Designing a minibinder against a Pseudomonas FecR family protein

The target is a FecR family protein from Pseudomonas.

Target sequence: GRRRVELLRGAAALRVKRDALPFVVEAGEGRARVLGTEFEVRRGAGATRVTVLQGRVAVSAGTGAGAAEEVLGAGQQVGFADGKLGRPVAIDAAAALAWRQGWLSFYRRPLAEVLDELARYYPGRILLLDDALGRQPVSGSFRSDDPEAALKSLQAVLGYRQQILFGRLVVIR

Starting binder sequence: MTTIILDPDKEDLIIDIEILDDGILKISNEDGIVLKYLDYSKPETYIIKDPIDPDKQYKIEIKQ

Co-folded model of the target and the binder:
Amino acid sequence: GRRRVELLRGAAALRVKRDALPFVVEAGEGRARVLGTEFEVRRGAGATRVTVLQGRVAVSAGTGAGAAEEVLGAGQQVGFADGKLGRPVAIDAAAALAWRQGWLSFYRRPLAEVLDELARYYPGRILLLDDALGRQPVSGSFRSDDPEAALKSLQAVLGYRQQILFGRLVVIR
Amino acid sequence: MTTIILDPDKEDLIIDIEILDDGILKISNEDGIVLKYLDYSKPETYIIKDPIDPDKQYKIEIKQ
């Protein structure tokens, strides 16, 4: 019979071997139908994103018949929120899925979001004290096992002030 | 229809799933460590703990 995956929270990277039977992933109000693909579904705050690395994925939003559907190919990403499907965009999908190989990769992400992700790997705390700085877009790749190098690189590129107190509290302004 | 429900313990928890032939799922964490091969052809609930980080837990429920 048919196979369905329901993602209740978090993110799932899926590698689906080509098969005669369709495979469906549901996440919130969105659905992704696939046949022989590699892709990621990520549920965030109020929004869900689908990113395709390889193959084709049909993404739809909403609960009723006739819901809008978009077919994504490799290197494309779409988001949906409030039952509405956004416009597909071209991205570096390999960078977006690099976490599967111990990399944290970002494409035009607010610094505040990048720092929140890095904080998952940093043994101390990271405090961002400048809201405007937090909205600056960041693109780049960092090792998840060396968050201190990532913080150093971000400081070097963006030029902001960074203090490390007691060896474990990073204050950014 | 077989439904595979992925319910990671936390909102920021990431799970890697490879769908294999013959009804097998290969489950890995975000570091690429294989956590479990499980059979999704029959109803079952799996609670999988990360072998390195005890705060990471992955609930997978198979329904038919």

All structures and outcomes here are computed predictions, and none has been tested in the laboratory.

1. What does Ile17Val do to a binder residue whose backbone hydrogen-bonds to target Ala13 and Arg15? Predicted affinity increases greatly, and this variant becomes the running best. Val17 keeps those bonds and now rests against target Leu14. The binder shifts: its Pro8 reaches target Leu7, its Asp16 trades a salt bridge with target Arg100 for one with Arg15, and its Ile19 leaves target Val16. The smaller side chain, well suited to a strand, may let the paired strands settle together more comfortably.

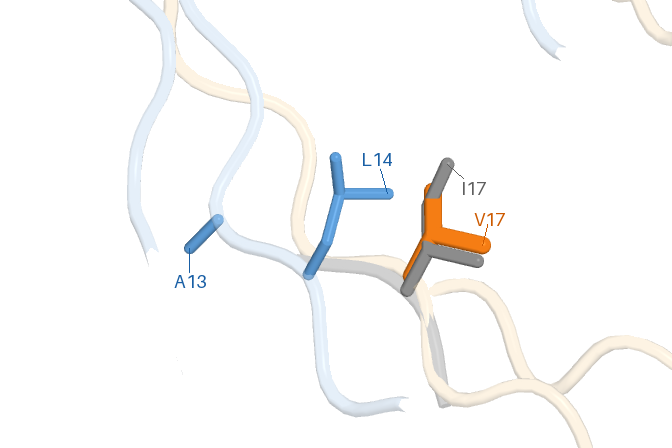
Ile17Val near target Ala13 and Leu14, with the old binder laid onto the new pose, the old side chain in gray, the new one in orange and target residues in blue. In every panel, a dashed line is a polar contact in that particular model; the text counts only contacts that most of the models share.

2. How does Asp7Lys + Val17Ile fare, given that binder Asp7 touches target Leu8 and forms a salt bridge with Arg9, while binder Val17 meets target Leu14? Predicted binding is sharply reduced, and the running best stands. The binder can no longer be placed reliably. Undoing the previous swap probably contributes, and lysine may be repelled by target Arg9, but their shares cannot be separated.

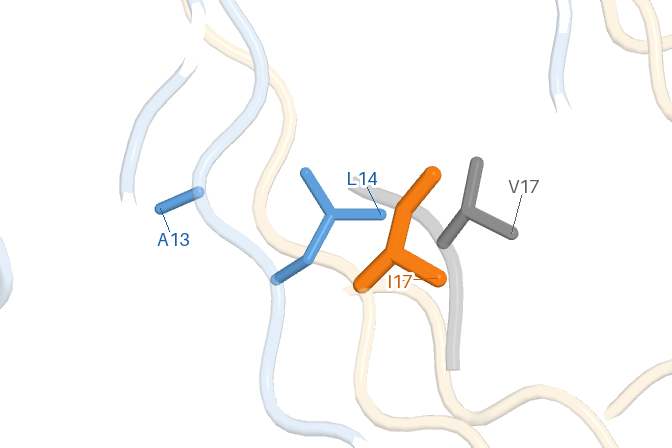
Val17Ile beside target Ala13 and Leu14.

3. What follows from Ile14Leu, at a binder position that lies against target Ala11? Predicted affinity decreases, so Ile14 stays. The leucine keeps that contact and adds target Trp99 and Arg120, while new hydrogen bonds form nearby and binder Asp16 regains target Arg100. These added contacts do not explain the loss.

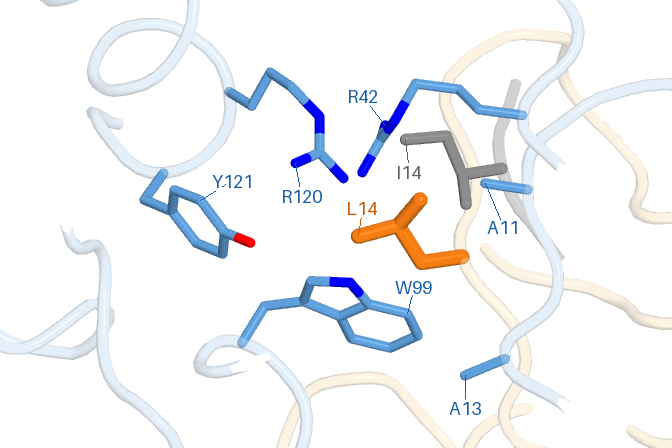
Ile14Leu among target Ala11, Trp99, Arg120 and their neighbors.

4. What happens with Ile5Leu + Ile14Phe + Asp31Trp, where binder Ile5 touches target Leu8, Ile14 touches target Ala11 and Asp31 only grazes target Arg143? Predicted binding is reduced, and the swaps are dropped. Leu5 contacts target Glu6 instead of Leu8, and Phe14 spreads across target Ala11, Arg42, Trp99 and Arg120. Trp31 reaches target Tyr121, Ser144 and Asp145, hydrogen-bonding to the Ser144 backbone. The wider footprint brings no net benefit, and no single swap can be blamed.

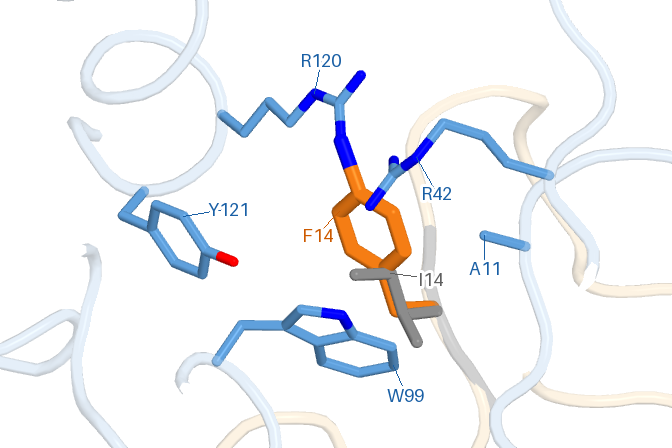
Ile14Phe with target Ala11, Arg42, Trp99, Arg120 and Tyr121, the old binder superimposed on the new pose.

5. Binder Ile4 pairs its backbone with target Arg4 and Glu6 and leans on Val5, while binder Ile5 meets target Leu8 and Asp31 skims target Arg143, so what comes of Ile4Thr + Ile5Gln + Asp31Trp? A large decrease in predicted affinity leaves the running best in place. No dependable pose emerges. Making adjacent hydrophobic residues polar may loosen the binder's first strand from the target, although the tryptophan could also play a part.

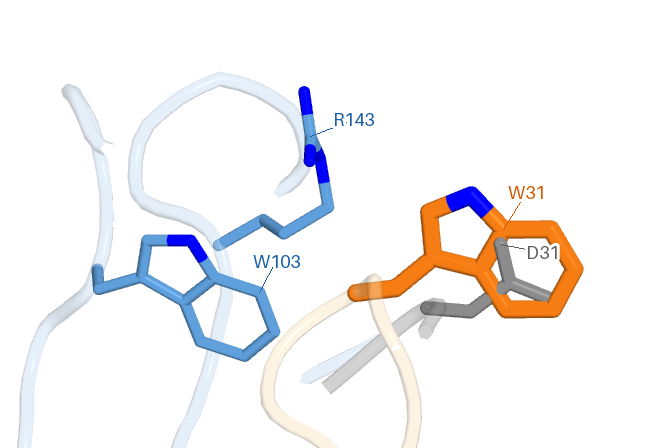
Asp31Trp near target Trp103 and Arg143, with the variant laid onto the earlier design's pose.

6. What is the effect of Lys26Pro, which replaces a positive charge in the binder's third strand close to the positive target Arg15? Predicted binding is greatly reduced, and the swap is discarded. The binder's position becomes uncertain. Proline lacks a backbone amide hydrogen and restricts backbone angles, so it probably disrupts the strand, outweighing any relief from repulsion.

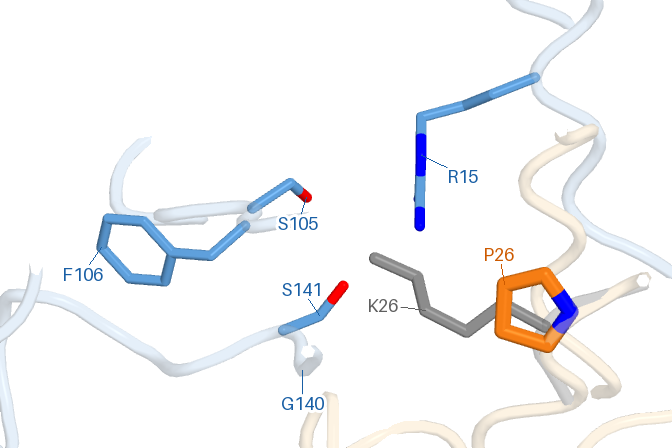
Lys26Pro near target Arg15, Ser105 and Ser141, with the variant superimposed on the earlier design's pose.

7. What about Lys26Glu, at that same binder lysine near target Arg15? Predicted binding is essentially unchanged, and Lys26 is retained. Glu26 forms a salt bridge with target Arg15 and a hydrogen bond to Ser141. Such polar contacts may gain little more than they cost in lost interactions with water.

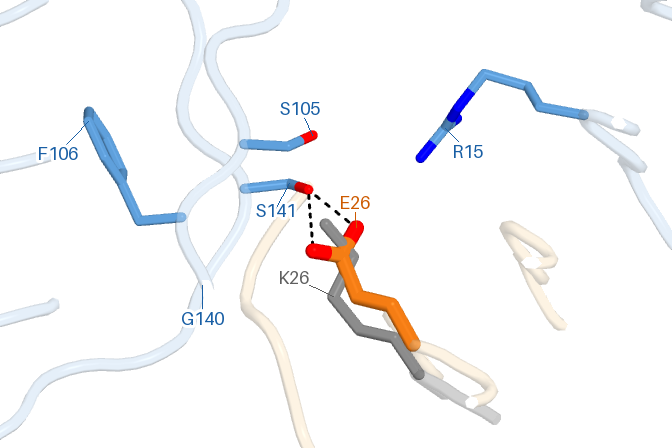
Lys26Glu with target Arg15, Ser105, Phe106, Gly140 and Ser141.

8. How does the binder respond to Tyr40Phe, when its Tyr40 both lies against target Arg3 and hydrogen-bonds to it? Predicted affinity decreases, so the tyrosine stays. Phe40 still touches Arg3 but loses the hydrogen bond; elsewhere, binder Pro8 leaves target Leu7 and binder Asp16 regains target Arg100. Since the swap removes only a hydroxyl, that group appears useful in this design.

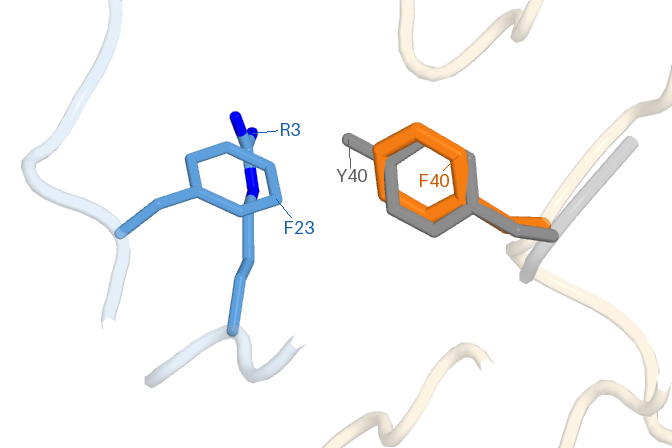
Tyr40Phe beside target Arg3 and Phe23.

9. What does Ile19Tyr bring, where binder Ile19 contacts target Phe23 and pairs its backbone with Arg15? Predicted binding is reduced, and the variant is set aside. Tyr19 keeps these contacts and reaches target Arg3, but binder Tyr40 loses its hold on that arginine, and binder Pro8 parts from target Leu7. The new tyrosine, perhaps through its hydroxyl, may displace Tyr40.

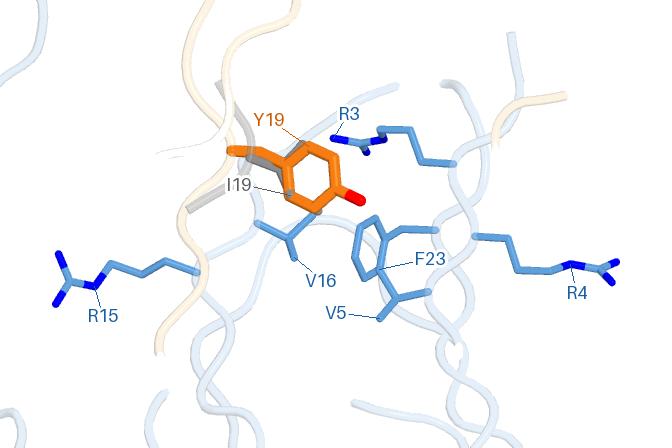
Ile19Tyr among target Arg3, Arg15, Val16, Phe23 and nearby residues.

10. Where does Asp7Glu + Lys10Asn + Ile14Leu lead, with binder Asp7 engaging target Leu8 and Arg9, Lys10 brushing target Arg9 and Gly10, and Ile14 resting on target Ala11? Predicted affinity increases, and all three swaps enter the running best. Glu7 keeps the salt bridge and also lies along target Arg9, while Asn10 remains peripheral. Binder Leu14 touches target Ala11, Glu40 and Trp99. Binder Asp16 recovers target Arg100, though Leu6 loses target Leu7. Because Ile14Leu alone lowers predicted affinity, the gain presumably comes from the other swaps or from the combination.

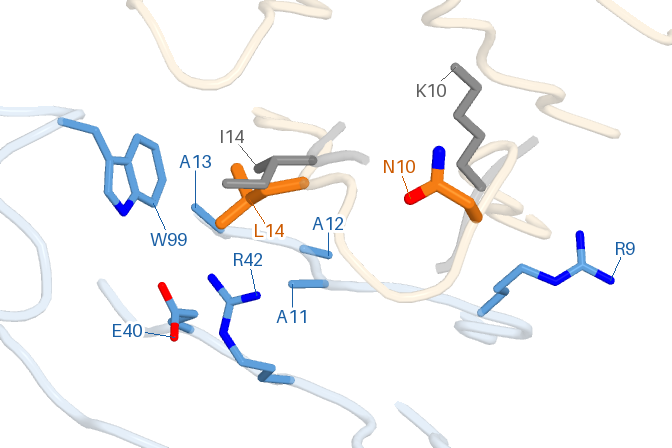
Ile14Leu and Lys10Asn with target Arg9, Ala11, Glu40, Trp99 and their neighbors.

11. What results from Glu7Ile + Leu14Phe + Ile15Tyr? Beforehand, binder Glu7 contacts target Leu8 and Arg9, binder Leu14 meets target Ala11, Glu40 and Trp99, and binder Ile15 sits on target Ala12 with backbone bonds to Ala11 and Ala13. Predicted affinity decreases steeply, and none of the swaps is kept. Ile7 retains only target Leu8, Phe14 adds target Ala12 and Ala13, and Tyr15 preserves the old contacts. Neighboring aromatic rings may crowd this closely paired stretch, but the contacts do not single out a cause.

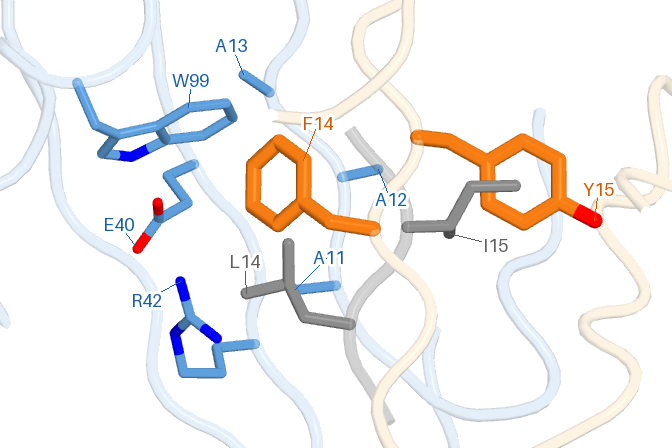
Leu14Phe and Ile15Tyr beside target Ala11, Ala12, Ala13, Glu40, Arg42 and Trp99.

12. How does Leu13Thr + Ile19Phe compare, given that binder Leu13 pairs its backbone with target Ala11, and Ile19 pairs with target Arg15 and touches Phe23? Predicted binding is improved, making this the running best. Thr13 keeps the same backbone bond. Phe19 adds target Arg3 and Val16 to the existing contacts without displacing binder Tyr40. A ring with no hydroxyl plausibly suits this largely hydrophobic patch, although neither swap is tested alone.

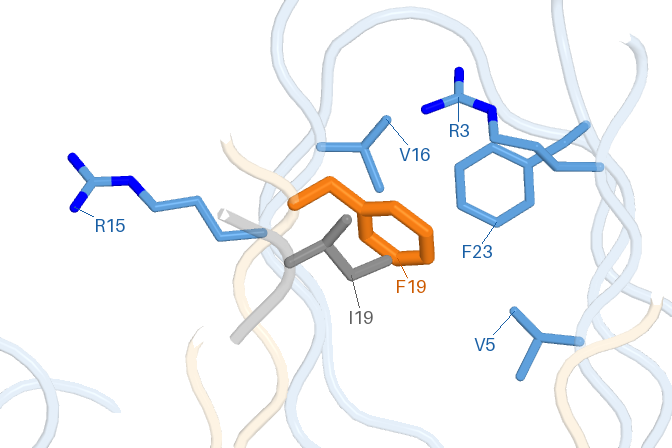
Ile19Phe with target Arg3, Val5, Arg15, Val16 and Phe23.

13. What happens when Asp16Phe replaces the binder's salt-bridge partner for target Arg100? Predicted affinity holds about level, and Asp16 stays. Phe16 gives up the bridge and lies against target Ala13 and Arg15. The new packing may offset the loss, or the bridge may contribute little.

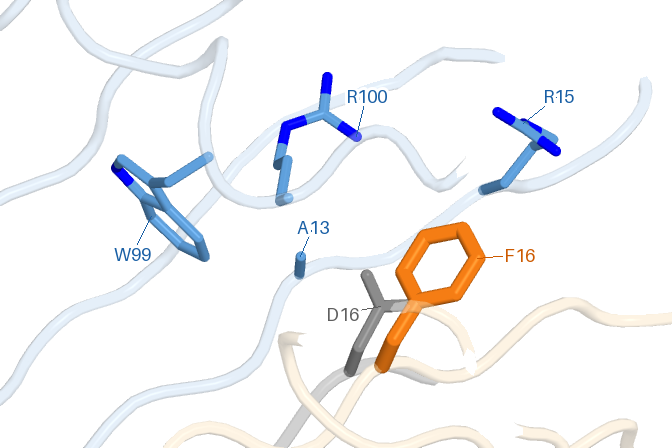
Asp16Phe near target Ala13, Arg15, Trp99 and Arg100.

14. What does Ile4Glu do where the binder's isoleucine touches target Val5 and shares backbone hydrogen bonds with Arg4 and Glu6? Predicted binding is severely reduced, so Ile4 remains. The prediction settles on no trustworthy arrangement. This swap isolates position 4, and it suggests that a charge is poorly tolerated against the hydrophobic Val5, where the strands pair.

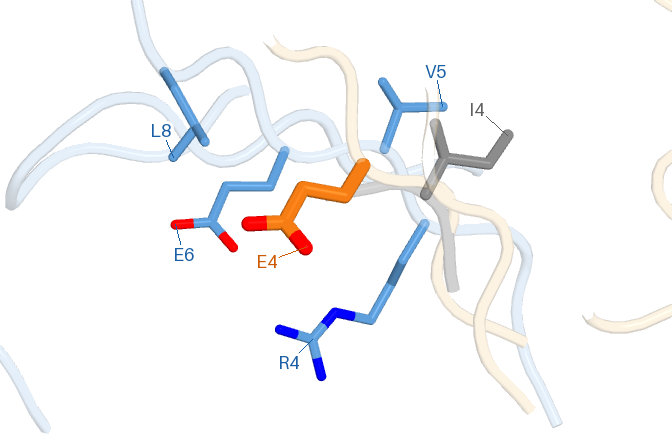
Ile4Glu alongside target Arg4, Val5, Glu6 and Leu8.

15. How does Ile4Asp + Phe19Trp + Asp31Met turn out, with binder Ile4 on target Val5, Phe19 against target Arg3, Val16 and Phe23, and Asp31 lacking a consistent partner? Predicted affinity decreases greatly, and the running best is retained. There is no reliable pose to inspect. The acid at position 4 is the likeliest cause, by analogy with Ile4Glu, so little can be concluded about Trp19 or Met31.

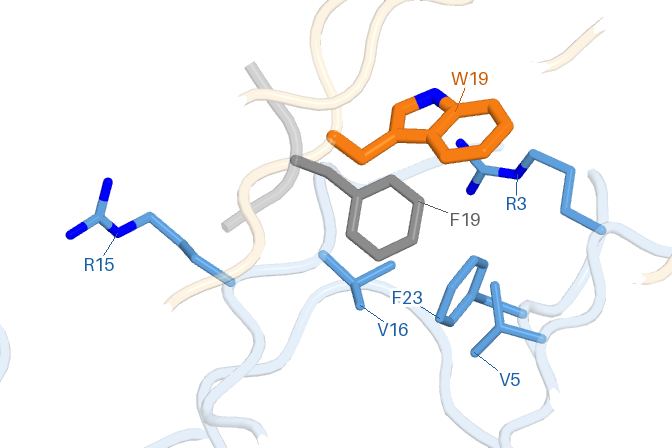
Phe19Trp with target Arg3, Val5, Arg15, Val16 and Phe23.

16. What comes of Glu7Ala, when binder Glu7 touches target Leu8 and Arg9 and forms a salt bridge with the latter? Predicted binding is about the same, and Glu7 is kept. Ala7 contacts only target Leu8, while binder Met1 gains target Arg3. The salt bridge therefore appears dispensable in this design.

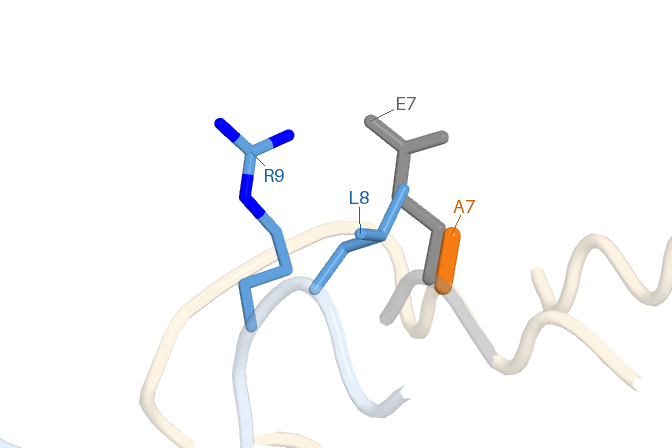
Glu7Ala beside target Leu8 and Arg9.

The best design overall is variant 12, which carries Asp7Glu + Lys10Asn + Leu13Thr + Ile14Leu + Ile17Val + Ile19Phe. Its predicted binding is greatly improved over the start, and its interface is modelled with confidence.

Final binder sequence: MTTIILEPDNEDTLIDVEFLDDGILKISNEDGIVLKYLDYSKPETYIIKDPIDPDKQYKIEIKQ

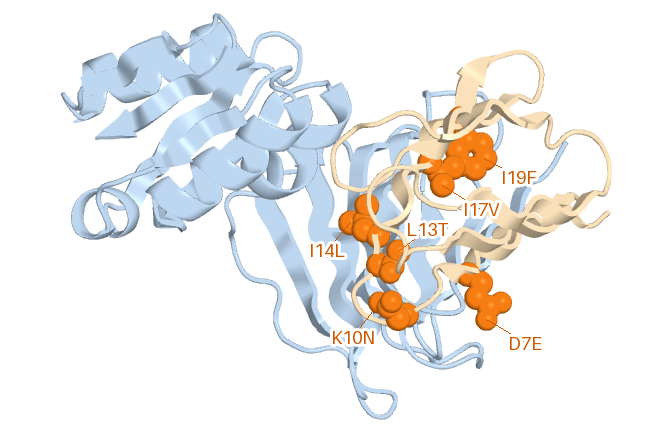
The whole final complex, with the target in pale blue, the binder in pale orange and the side chains that differ from the start as orange spheres.

The predictions favor a binder that pairs its strands with the target's. Binder positions 2, 4 and 6 make backbone hydrogen bonds along target Arg2 to Leu8, and positions 13, 15, 17 and 19 do so along target Ala11 to Arg15. The clearest side-chain preferences are a hydrophobic isoleucine at 4, against target Val5, and a compact valine at 17, against target Leu14. Phenylalanine at 19, by target Val16 and Phe23, is favored in company with Thr13. Tyrosine is preferred to phenylalanine at 40, beside target Arg3, although its hydrogen bond is absent from the final model. Leucine at binder position 14 is favored only together with Glu7 and Asn10.

The predictions argue against an acid at binder position 4, proline at 26 and tyrosine at 19. Lysine at 7 and aromatic rings at 14 and 15 are also suspect, though they appear only in combined swaps. Adding a salt bridge at 26, or removing one with alanine at 7 or phenylalanine at 16, leaves predicted affinity about the same. For all the arginines on this surface, the predictions favor intact strand pairing and well-fitted hydrophobic side chains over extra charge pairs.